Side-chain variants of a nanobody against a PepSY domain-containing protein

The target was a PepSY domain-containing protein, with the sequence: MKLTPLLLLIPLLSGAALADPQCTQADKSKWMSEADAQQQIKAMGYDIKKFKVTKTNCYEIYGWDKEKRKVEIYFDPTDLKKVKEEIDE

The starting nanobody, numbered sequentially along its chain, was: QVQLQESGGGLVQAGGSLRLSCAASGFTIGDYLTGWYRQAPGKEREFVAWIFIGGNTRYADSVKGRFTISRDNAKNTVYLQMNSLKPEDTAVYYCARRDIMRVDGELYWGQGTQVTVSS

Predicted starting complex, target first:
Amino acid sequence: MKLTPLLLLIPLLSGAALADPQCTQADKSKWMSEADAQQQIKAMGYDIKKFKVTKTNCYEIYGWDKEKRKVEIYFDPTDLKKVKEEIDE
Amino acid sequence: QVQLQESGGGLVQAGGSLRLSCAASGFTIGDYLTGWYRQAPGKEREFVAWIFIGGNTRYADSVKGRFTISRDNAKNTVYLQMNSLKPEDTAVYYCARRDIMRVDGELYWGQGTQVTVSS
């Protein structure tokens, strides 16, 4: 007799802010520190005007890229995976 | 073509040390997020260590203080120095990289090298 596990369908929280992506569900103990993250982002070539931690567990920057374009970028705080990027061209 | 080639795995007694190497070709490791994951039999692949473009390092809690990641840009190689090894460290160790300039950049994996720690 084959016992099929019940697939528990967990609904995604639909209350996240419209403009903010979800980045990670990992505990904050697994996050890169804000200081280390900013150092790494600058090493990638960004000039950071503003750095924020979002309610959706992202590191968000406003600033400029190497080409002096205004950028808004959301990073996963565990590994700095770029989750969303908007460039004012 | 992009390639990651791990080496340095083997059999070692508990308390011993190993140094893993990951030689990269087809890209410059200093321009990417690079590091190590491991997978024990019957378990999911798990993070071990990263070295970032700026040189900062990050470690899993289970290896902190025992493992050291480093990078030699002249040899295009990332290393994992593993000290005070425990049987729980037994796994296939994978070198990995991510293009952090791309949105949703995925990990690119090497072939893996076996590390076996006997008691």
């Amino acid at each position: 007799m084959k016992l099929t596990p019940l697939l528990l369908l967990i609904p995604l929280l639909s209350g996240a802010a419209l403009a903010d992506p979800q980045c990670t569900q990992a505990d904050k103990s697994k996050w890169m520190s804000e200081a280390d993250a900013q150092q790494q982002i600058k090493a990638m070539g960004y000039d950071i005007k503003k750095f924020k931690v979002t309610k959706t567990n992202c590191y968000e920057i406003y600033g400029w890229d190497k080409e002096k374009r205004k950028v808004e970028i959301y990073f996963d705080p565990t590994d700095l995976k770029k989750v969303k990027e908007e460039i004012d061209e | 073509q992009v390639q990651l080639q791990e080496s340095g795995g083997g059999l070692v007694q508990a308390g011993g040390s190993l140094r893993l190497s990951c030689a990269a070709s087809g890209f410059t490791i200093g321009d990417y997020l690079t590091g190590w994951y491991r997978q024990a039999p019957g378990k999911e692949r798990e993070f071990v260590a990263w070295i970032f473009i700026g040189g900062n390092t990050r470690y899993a809690d289970s290896v902190k203080g025992r493992f050291t990641i480093s990078r030699d840009n002249a040899k295009n190689t990332v290393y994992l120095q593993m000290n005070s090894l425990k049987p729980e460290d037994t796994a296939v160790y994978y070198c990995a990289r991510r293009d952090i300039m791309r949105v949703d950049g995925e990990l690119y994996w090497g072939q893996g090298t076996q590390v076996t720690v006997s008691s």

All structures and binding outcomes described here were computed, and none was checked by experiment.

The first round tested Arg58→Lys in the nanobody's CDR2, and predicted affinity decreased. Arg58 had formed hydrogen bonds to the backbone of target Lys30 and Thr78. Lysine kept the positive charge on a shorter side chain with fewer hydrogen-bond donors, but the variant could not be placed reliably on the target, so no particular contact could be blamed. The starting design remained the running best.

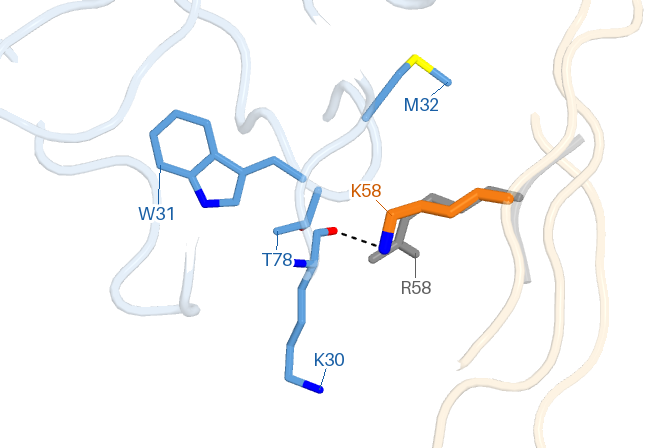
Arg58→Lys near target Lys30, Trp31, Met32 and Thr78, with the old side chain in gray, the new one in orange and target residues in blue. In every panel, a dashed line is a polar contact in that particular model; some don't hold up in repeat predictions, and the text doesn't count them.

In round two, Ile100→Leu in CDR3 was predicted to strengthen binding. Isoleucine had rested against target Met44, and leucine reached target Leu80 as well. Moving the branch point one carbon outward probably gave a better fit to this nonpolar patch. Although the binder's Arg58 lost its hydrogen bond to target Thr78, the variant became the running best.

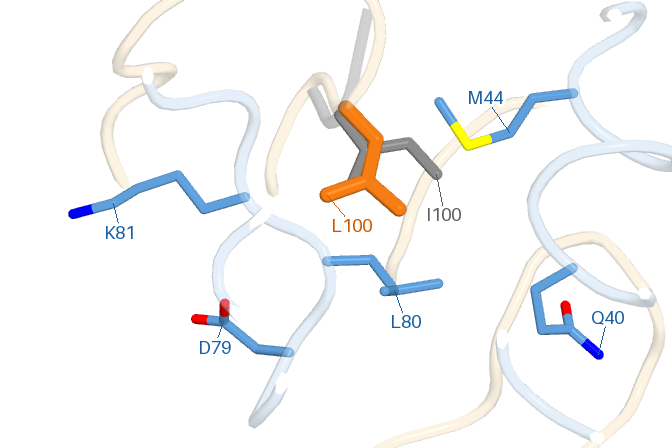
Ile100→Leu with target Gln40, Met44, Asp79, Leu80 and Lys81.

Leu100→Thr, in round three, underperformed the running best in silico. No dependable model of the complex emerged. A small, polar threonine would plausibly cover target Met44 and Leu80 less well than leucine had, though this was an inference from chemistry alone. Leu100 stayed.

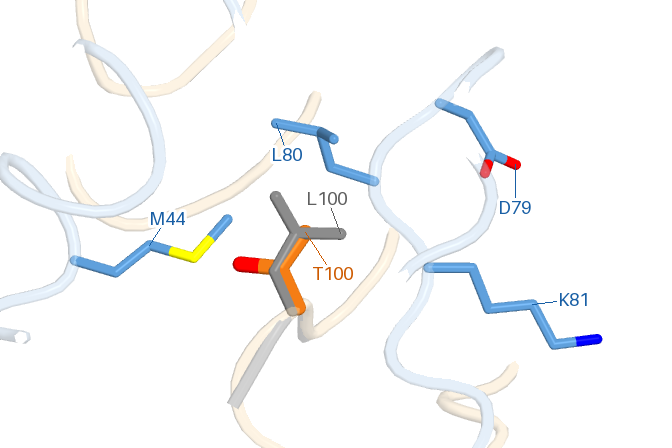
Leu100→Thr beside target Met44, Asp79, Leu80 and Lys81.

Round four introduced Gly105→Ser in CDR3 and gave a predicted gain. Glycine and serine both only grazed target Lys81, so the contacts did not explain the result. Ser105 was carried forward with Leu100.

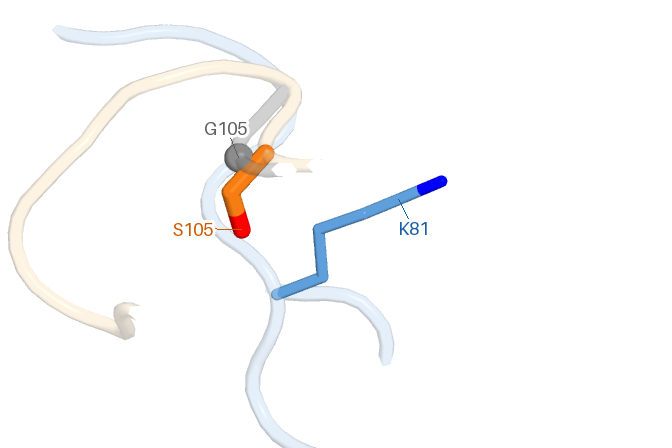
Gly105→Ser and target Lys81.

Round five combined Phe52→Val/Val103→Leu, and predicted affinity fell sharply. In CDR2, the ring of Phe52 had lain against target Met32, Gln40, Asp79 and Leu80, of which valine reached only Met32. In CDR3, Leu103 kept the contact with target Lys82 and exchanged Glu85 for Lys84, while the binder's Ile53 and Leu100 picked up target Gln40. Loss of the broad aromatic surface seemed the likelier cause, but neither mutation was tested alone. Both were discarded.

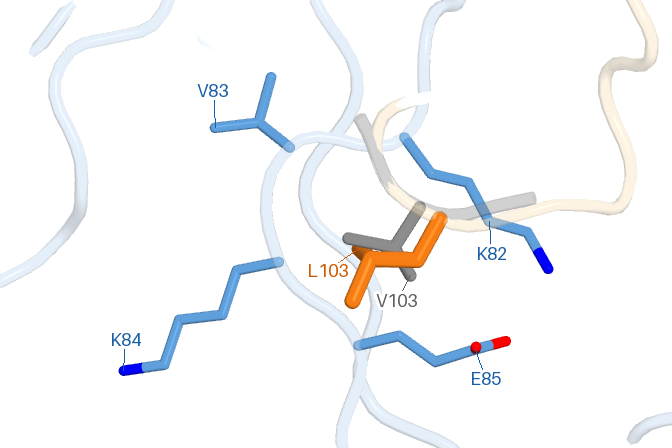
Val103→Leu alongside target Lys82, Val83, Lys84 and Glu85.

Arg58→Asp/Arg98→Lys brought a large predicted loss in round six. Arg58 had donated a hydrogen bond to the backbone of target Lys30. Arg98, in CDR3, had formed a salt bridge with target Asp79 while lying against the like-charged Lys81. The variant's binding geometry was too uncertain to interpret. Aspartate could not have donated the same hydrogen bond, and lysine may have paired less well with Asp79, but the effects could not be separated. The running best was unchanged.

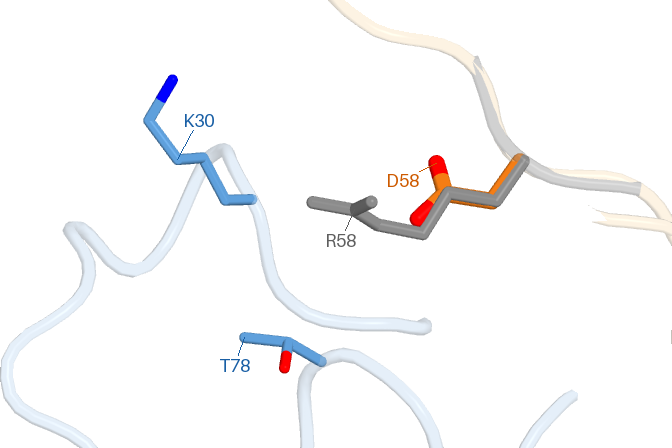
Arg58→Asp, with the variant superimposed on the earlier design's pose, near target Lys30 and Thr78.

In round seven, the CDR2 pair Gly54→Ala/Asn56→Ile outperformed the running best in silico. Ala54 preserved glycine's backbone hydrogen bond to target Gln40 and added packing against Gln39 and Gln40. Ile56 gave up asparagine's hydrogen bond to Gln40 but extended its packing from that residue to target Asp36 and Gln39. The nonpolar side chains presumably benefited from covering the methylene groups of these polar helix residues. Neither could be credited alone, and both entered the running best.

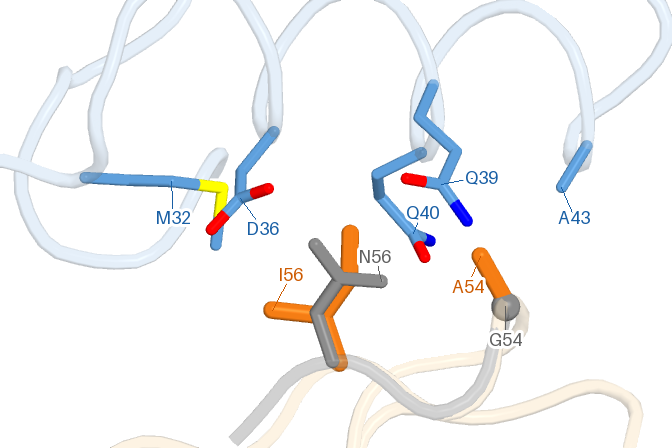
Gly54→Ala/Asn56→Ile with target Met32, Asp36, Gln39, Gln40 and Ala43.

Ala54→Leu followed in round eight and was predicted to weaken binding. Leucine retained alanine's contacts and also reached target Ala43, and the binder's Leu100 regained a contact with target Leu80 that had lapsed. However, binder Ile56 lost target Gln39, and binder Arg58 came away from target Met32. The extra bulk may have displaced its CDR2 neighbors, so that a wider contact at one position cost more elsewhere. Ala54 was retained.

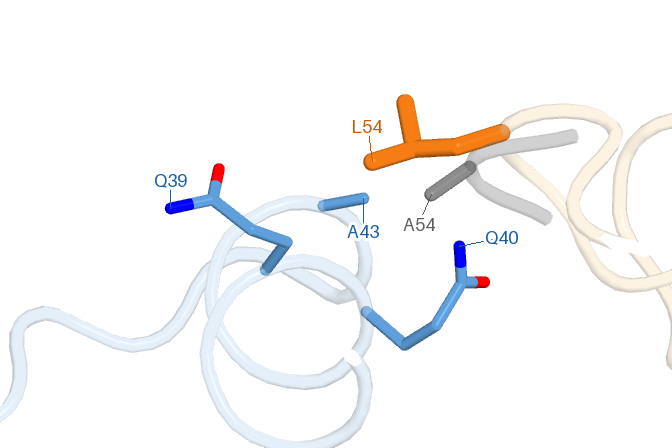
Ala54→Leu beside target Gln39, Gln40 and Ala43.

With Phe52→Tyr/Ile56→Pro in round nine, predicted affinity decreased greatly. Tyrosine still met target Met32, Gln40 and Asp79 but no longer Leu80, which the binder's Leu100 now touched. Proline made no lasting contact where isoleucine had spanned target Asp36, Gln39 and Gln40. The lost helix packing, proline's restricted backbone and the added hydroxyl could each have contributed, and the pair was dropped.

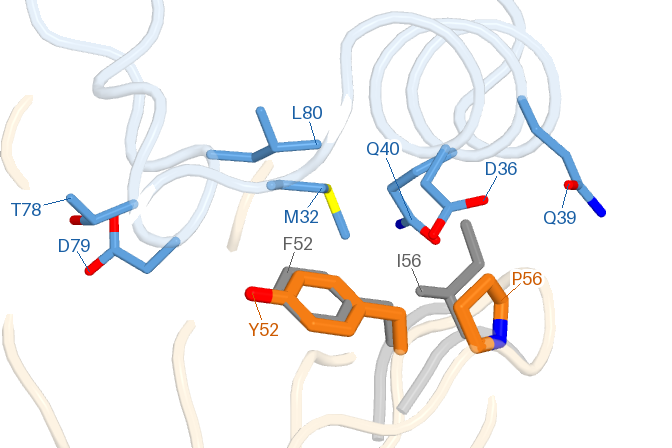
Phe52→Tyr/Ile56→Pro among target Met32, Asp36, Gln39, Gln40, Thr78, Asp79 and Leu80.

Round ten tried Leu100→Tyr/Arg102→Tyr in CDR3, which underperformed by a wide margin in silico. Tyr100 stayed against target Met44 and added a hydrogen bond to its backbone, while residue 102 only brushed target Lys82 in either form. Binder Val103 gained target Val83 and Lys84, but in CDR2, Trp50, Phe52 and Arg58 lost their packing against target Asp79, Leu80 and Met32, respectively. One reading was that the larger ring at position 100 had shifted the nanobody at the expense of CDR2. Neither mutation was kept.

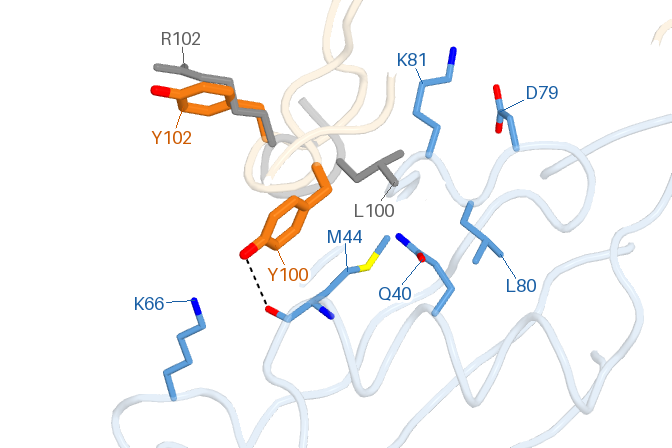
Leu100→Tyr/Arg102→Tyr with target Gln40, Met44, Lys66, Asp79, Leu80 and Lys81.

Arg102→Gln, in round eleven, left predicted affinity essentially unchanged. Like arginine, glutamine made only glancing contact with target Lys82, which suggested that the charge here mattered little. This tolerance also pointed toward Tyr100 as the source of the preceding loss, without proving it. The running best kept Arg102.

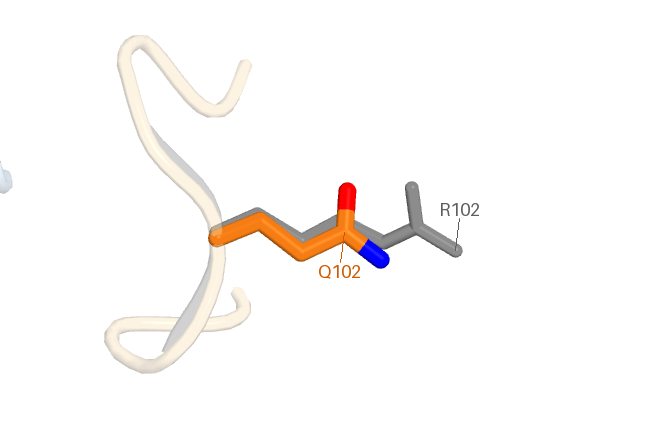
Arg102→Gln, with no target residue near enough to be drawn.

Round twelve made the reversion Ser105→Gly, and the variant performed about equally in silico. Both residues again lay at the fringe of target Lys81. The advantage of serine in round four was therefore not reproduced in this background, for reasons the contacts did not reveal. Ser105 remained, with little evidence that it was needed.

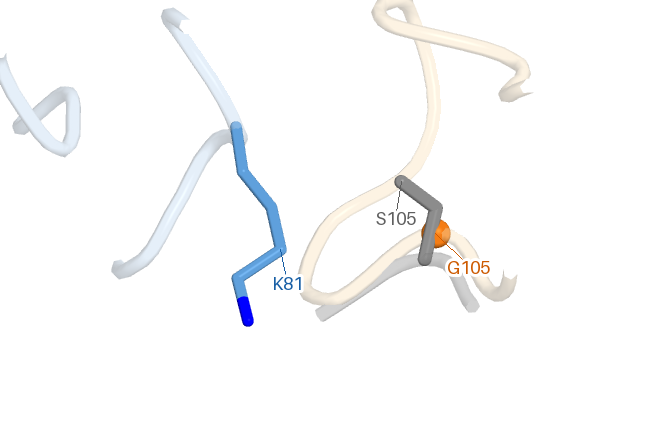
Ser105→Gly next to target Lys81.

In round thirteen, Leu100→Phe/Val103→Pro was predicted to weaken binding severely. Phenylalanine touched target Leu80 as well as Met44, but proline merely skirted target Lys81, Lys82 and Glu85, where valine had packed against Lys82. Binder Ile53 gained target Gln40 and Met44, while binder Phe52, Ile56 and Arg58 lost target Leu80, Gln39 and Met32, respectively. The CDR2 losses resembled those seen with Tyr100, consistent with crowding by an aromatic ring, although proline might also have distorted CDR3. The running best stood.

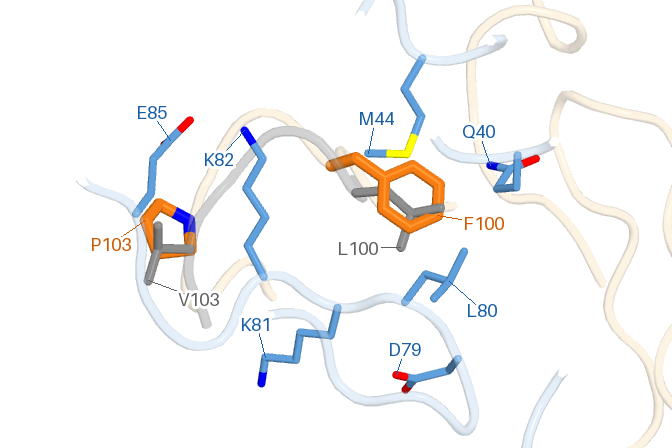
Leu100→Phe/Val103→Pro with target Gln40, Met44, Asp79, Leu80, Lys81, Lys82 and Glu85.

Round fourteen, Arg58→Trp, produced a predicted loss. Arginine had hydrogen-bonded to the backbone of target Lys30 and leaned on Met32, whereas tryptophan lay against target Lys30 and Trp31. The rigid, bulky indole may have been awkward to accommodate at this site, and it was not adopted.

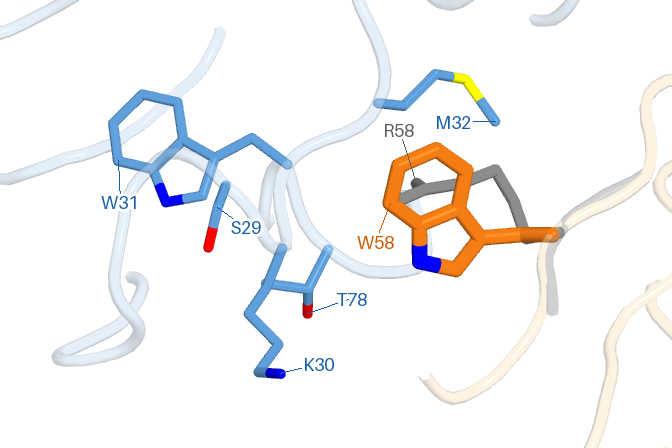
Arg58→Trp near target Ser29, Lys30, Trp31, Met32 and Thr78.

Arg58→Ser, in round fifteen, made no appreciable difference to predicted binding. Serine had no persistent contact with the target, and the binder's Trp50 also lost its packing against target Asp79. Arginine's interactions thus appeared dispensable in this background. The losses with lysine and tryptophan may have owed more to what those residues introduced than to what they removed. Arg58 stayed in the running best.

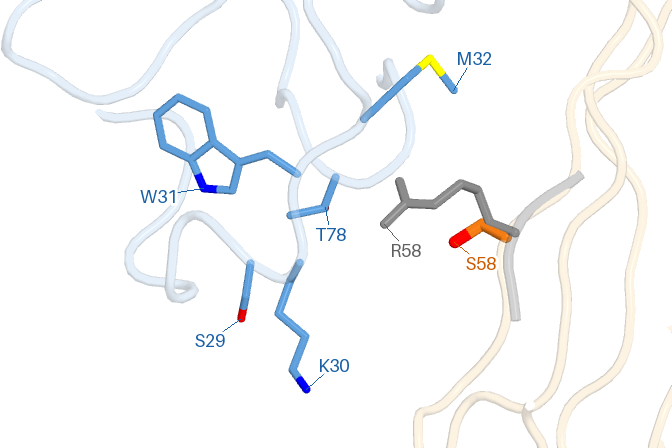
Arg58→Ser near target Ser29, Lys30, Trp31, Met32 and Thr78.

Round sixteen paired Phe52→Leu/Arg58→Asp, and predicted affinity dropped steeply. Leucine held on to target Met32 and Gln40 but fell short of Asp79 and Leu80, and aspartate kept neither of arginine's contacts with target Lys30 and Met32. Because serine had shed the same contacts harmlessly, the missing ring at position 52 or the new negative charge at position 58 seemed more likely to be responsible. Both mutations were set aside.

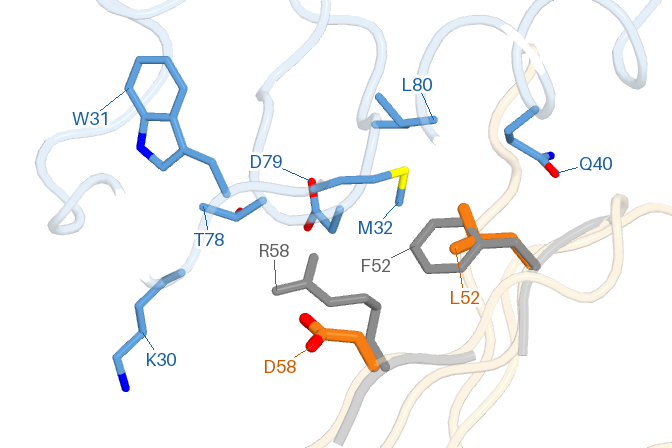
Phe52→Leu/Arg58→Asp with target Lys30, Trp31, Met32, Gln40, Thr78, Asp79 and Leu80.

The best design overall was the one reached in round seven, which carried Gly54→Ala/Asn56→Ile/Ile100→Leu/Gly105→Ser. It far outperformed the starting design in silico, and its interface was modelled with confidence.

Its sequence was: QVQLQESGGGLVQAGGSLRLSCAASGFTIGDYLTGWYRQAPGKEREFVAWIFIAGITRYADSVKGRFTISRDNAKNTVYLQMNSLKPEDTAVYYCARRDLMRVDSELYWGQGTQVTVSS

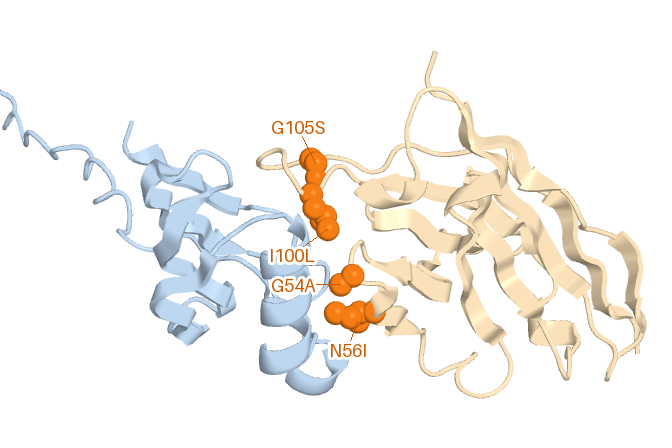
The whole final complex, with the target in pale blue, the binder in pale orange and the side chains that differ from the start as orange spheres.

Against this target, the predictions favored closely fitted nonpolar side chains in CDR2 and CDR3. In CDR2, that meant phenylalanine at position 52, spanning target Met32, Gln40, Asp79 and Leu80, with Trp50 also against Asp79. Every replacement of Phe52 accompanied a large predicted loss, though always alongside a second mutation. The target helix bearing Asp36, Gln39 and Gln40 was best matched by a small alanine at binder position 54 together with isoleucine at 56, while the backbone of binder residues 53 and 54 hydrogen-bonded to Gln40.

In CDR3, the predictions favored leucine at position 100, against target Met44. The best model also placed binder Met101 against target Met44 and Tyr46, and binder Val103 against target Lys82, which was further held by hydrogen bonds from the backbone of binder Met101 and Asp104. Salt bridges joined binder Arg98 to target Asp79 and framework Asp61 to target Lys30, although none of these supporting contacts was tested in isolation. Binder positions 102 and 105 tolerated glutamine and glycine, respectively, and position 58 accepted serine in place of arginine.

The predictions argued against leucine at binder position 54, threonine at 100, and lysine or tryptophan at 58. On the weaker evidence of paired mutations, they also disfavored aromatic rings at 100, aspartate at 58 and proline at 56 or 103. Larger side chains that won new contacts while their neighbors lost established ones generally fared worse in silico than those that added packing and left the rest of the interface largely in place.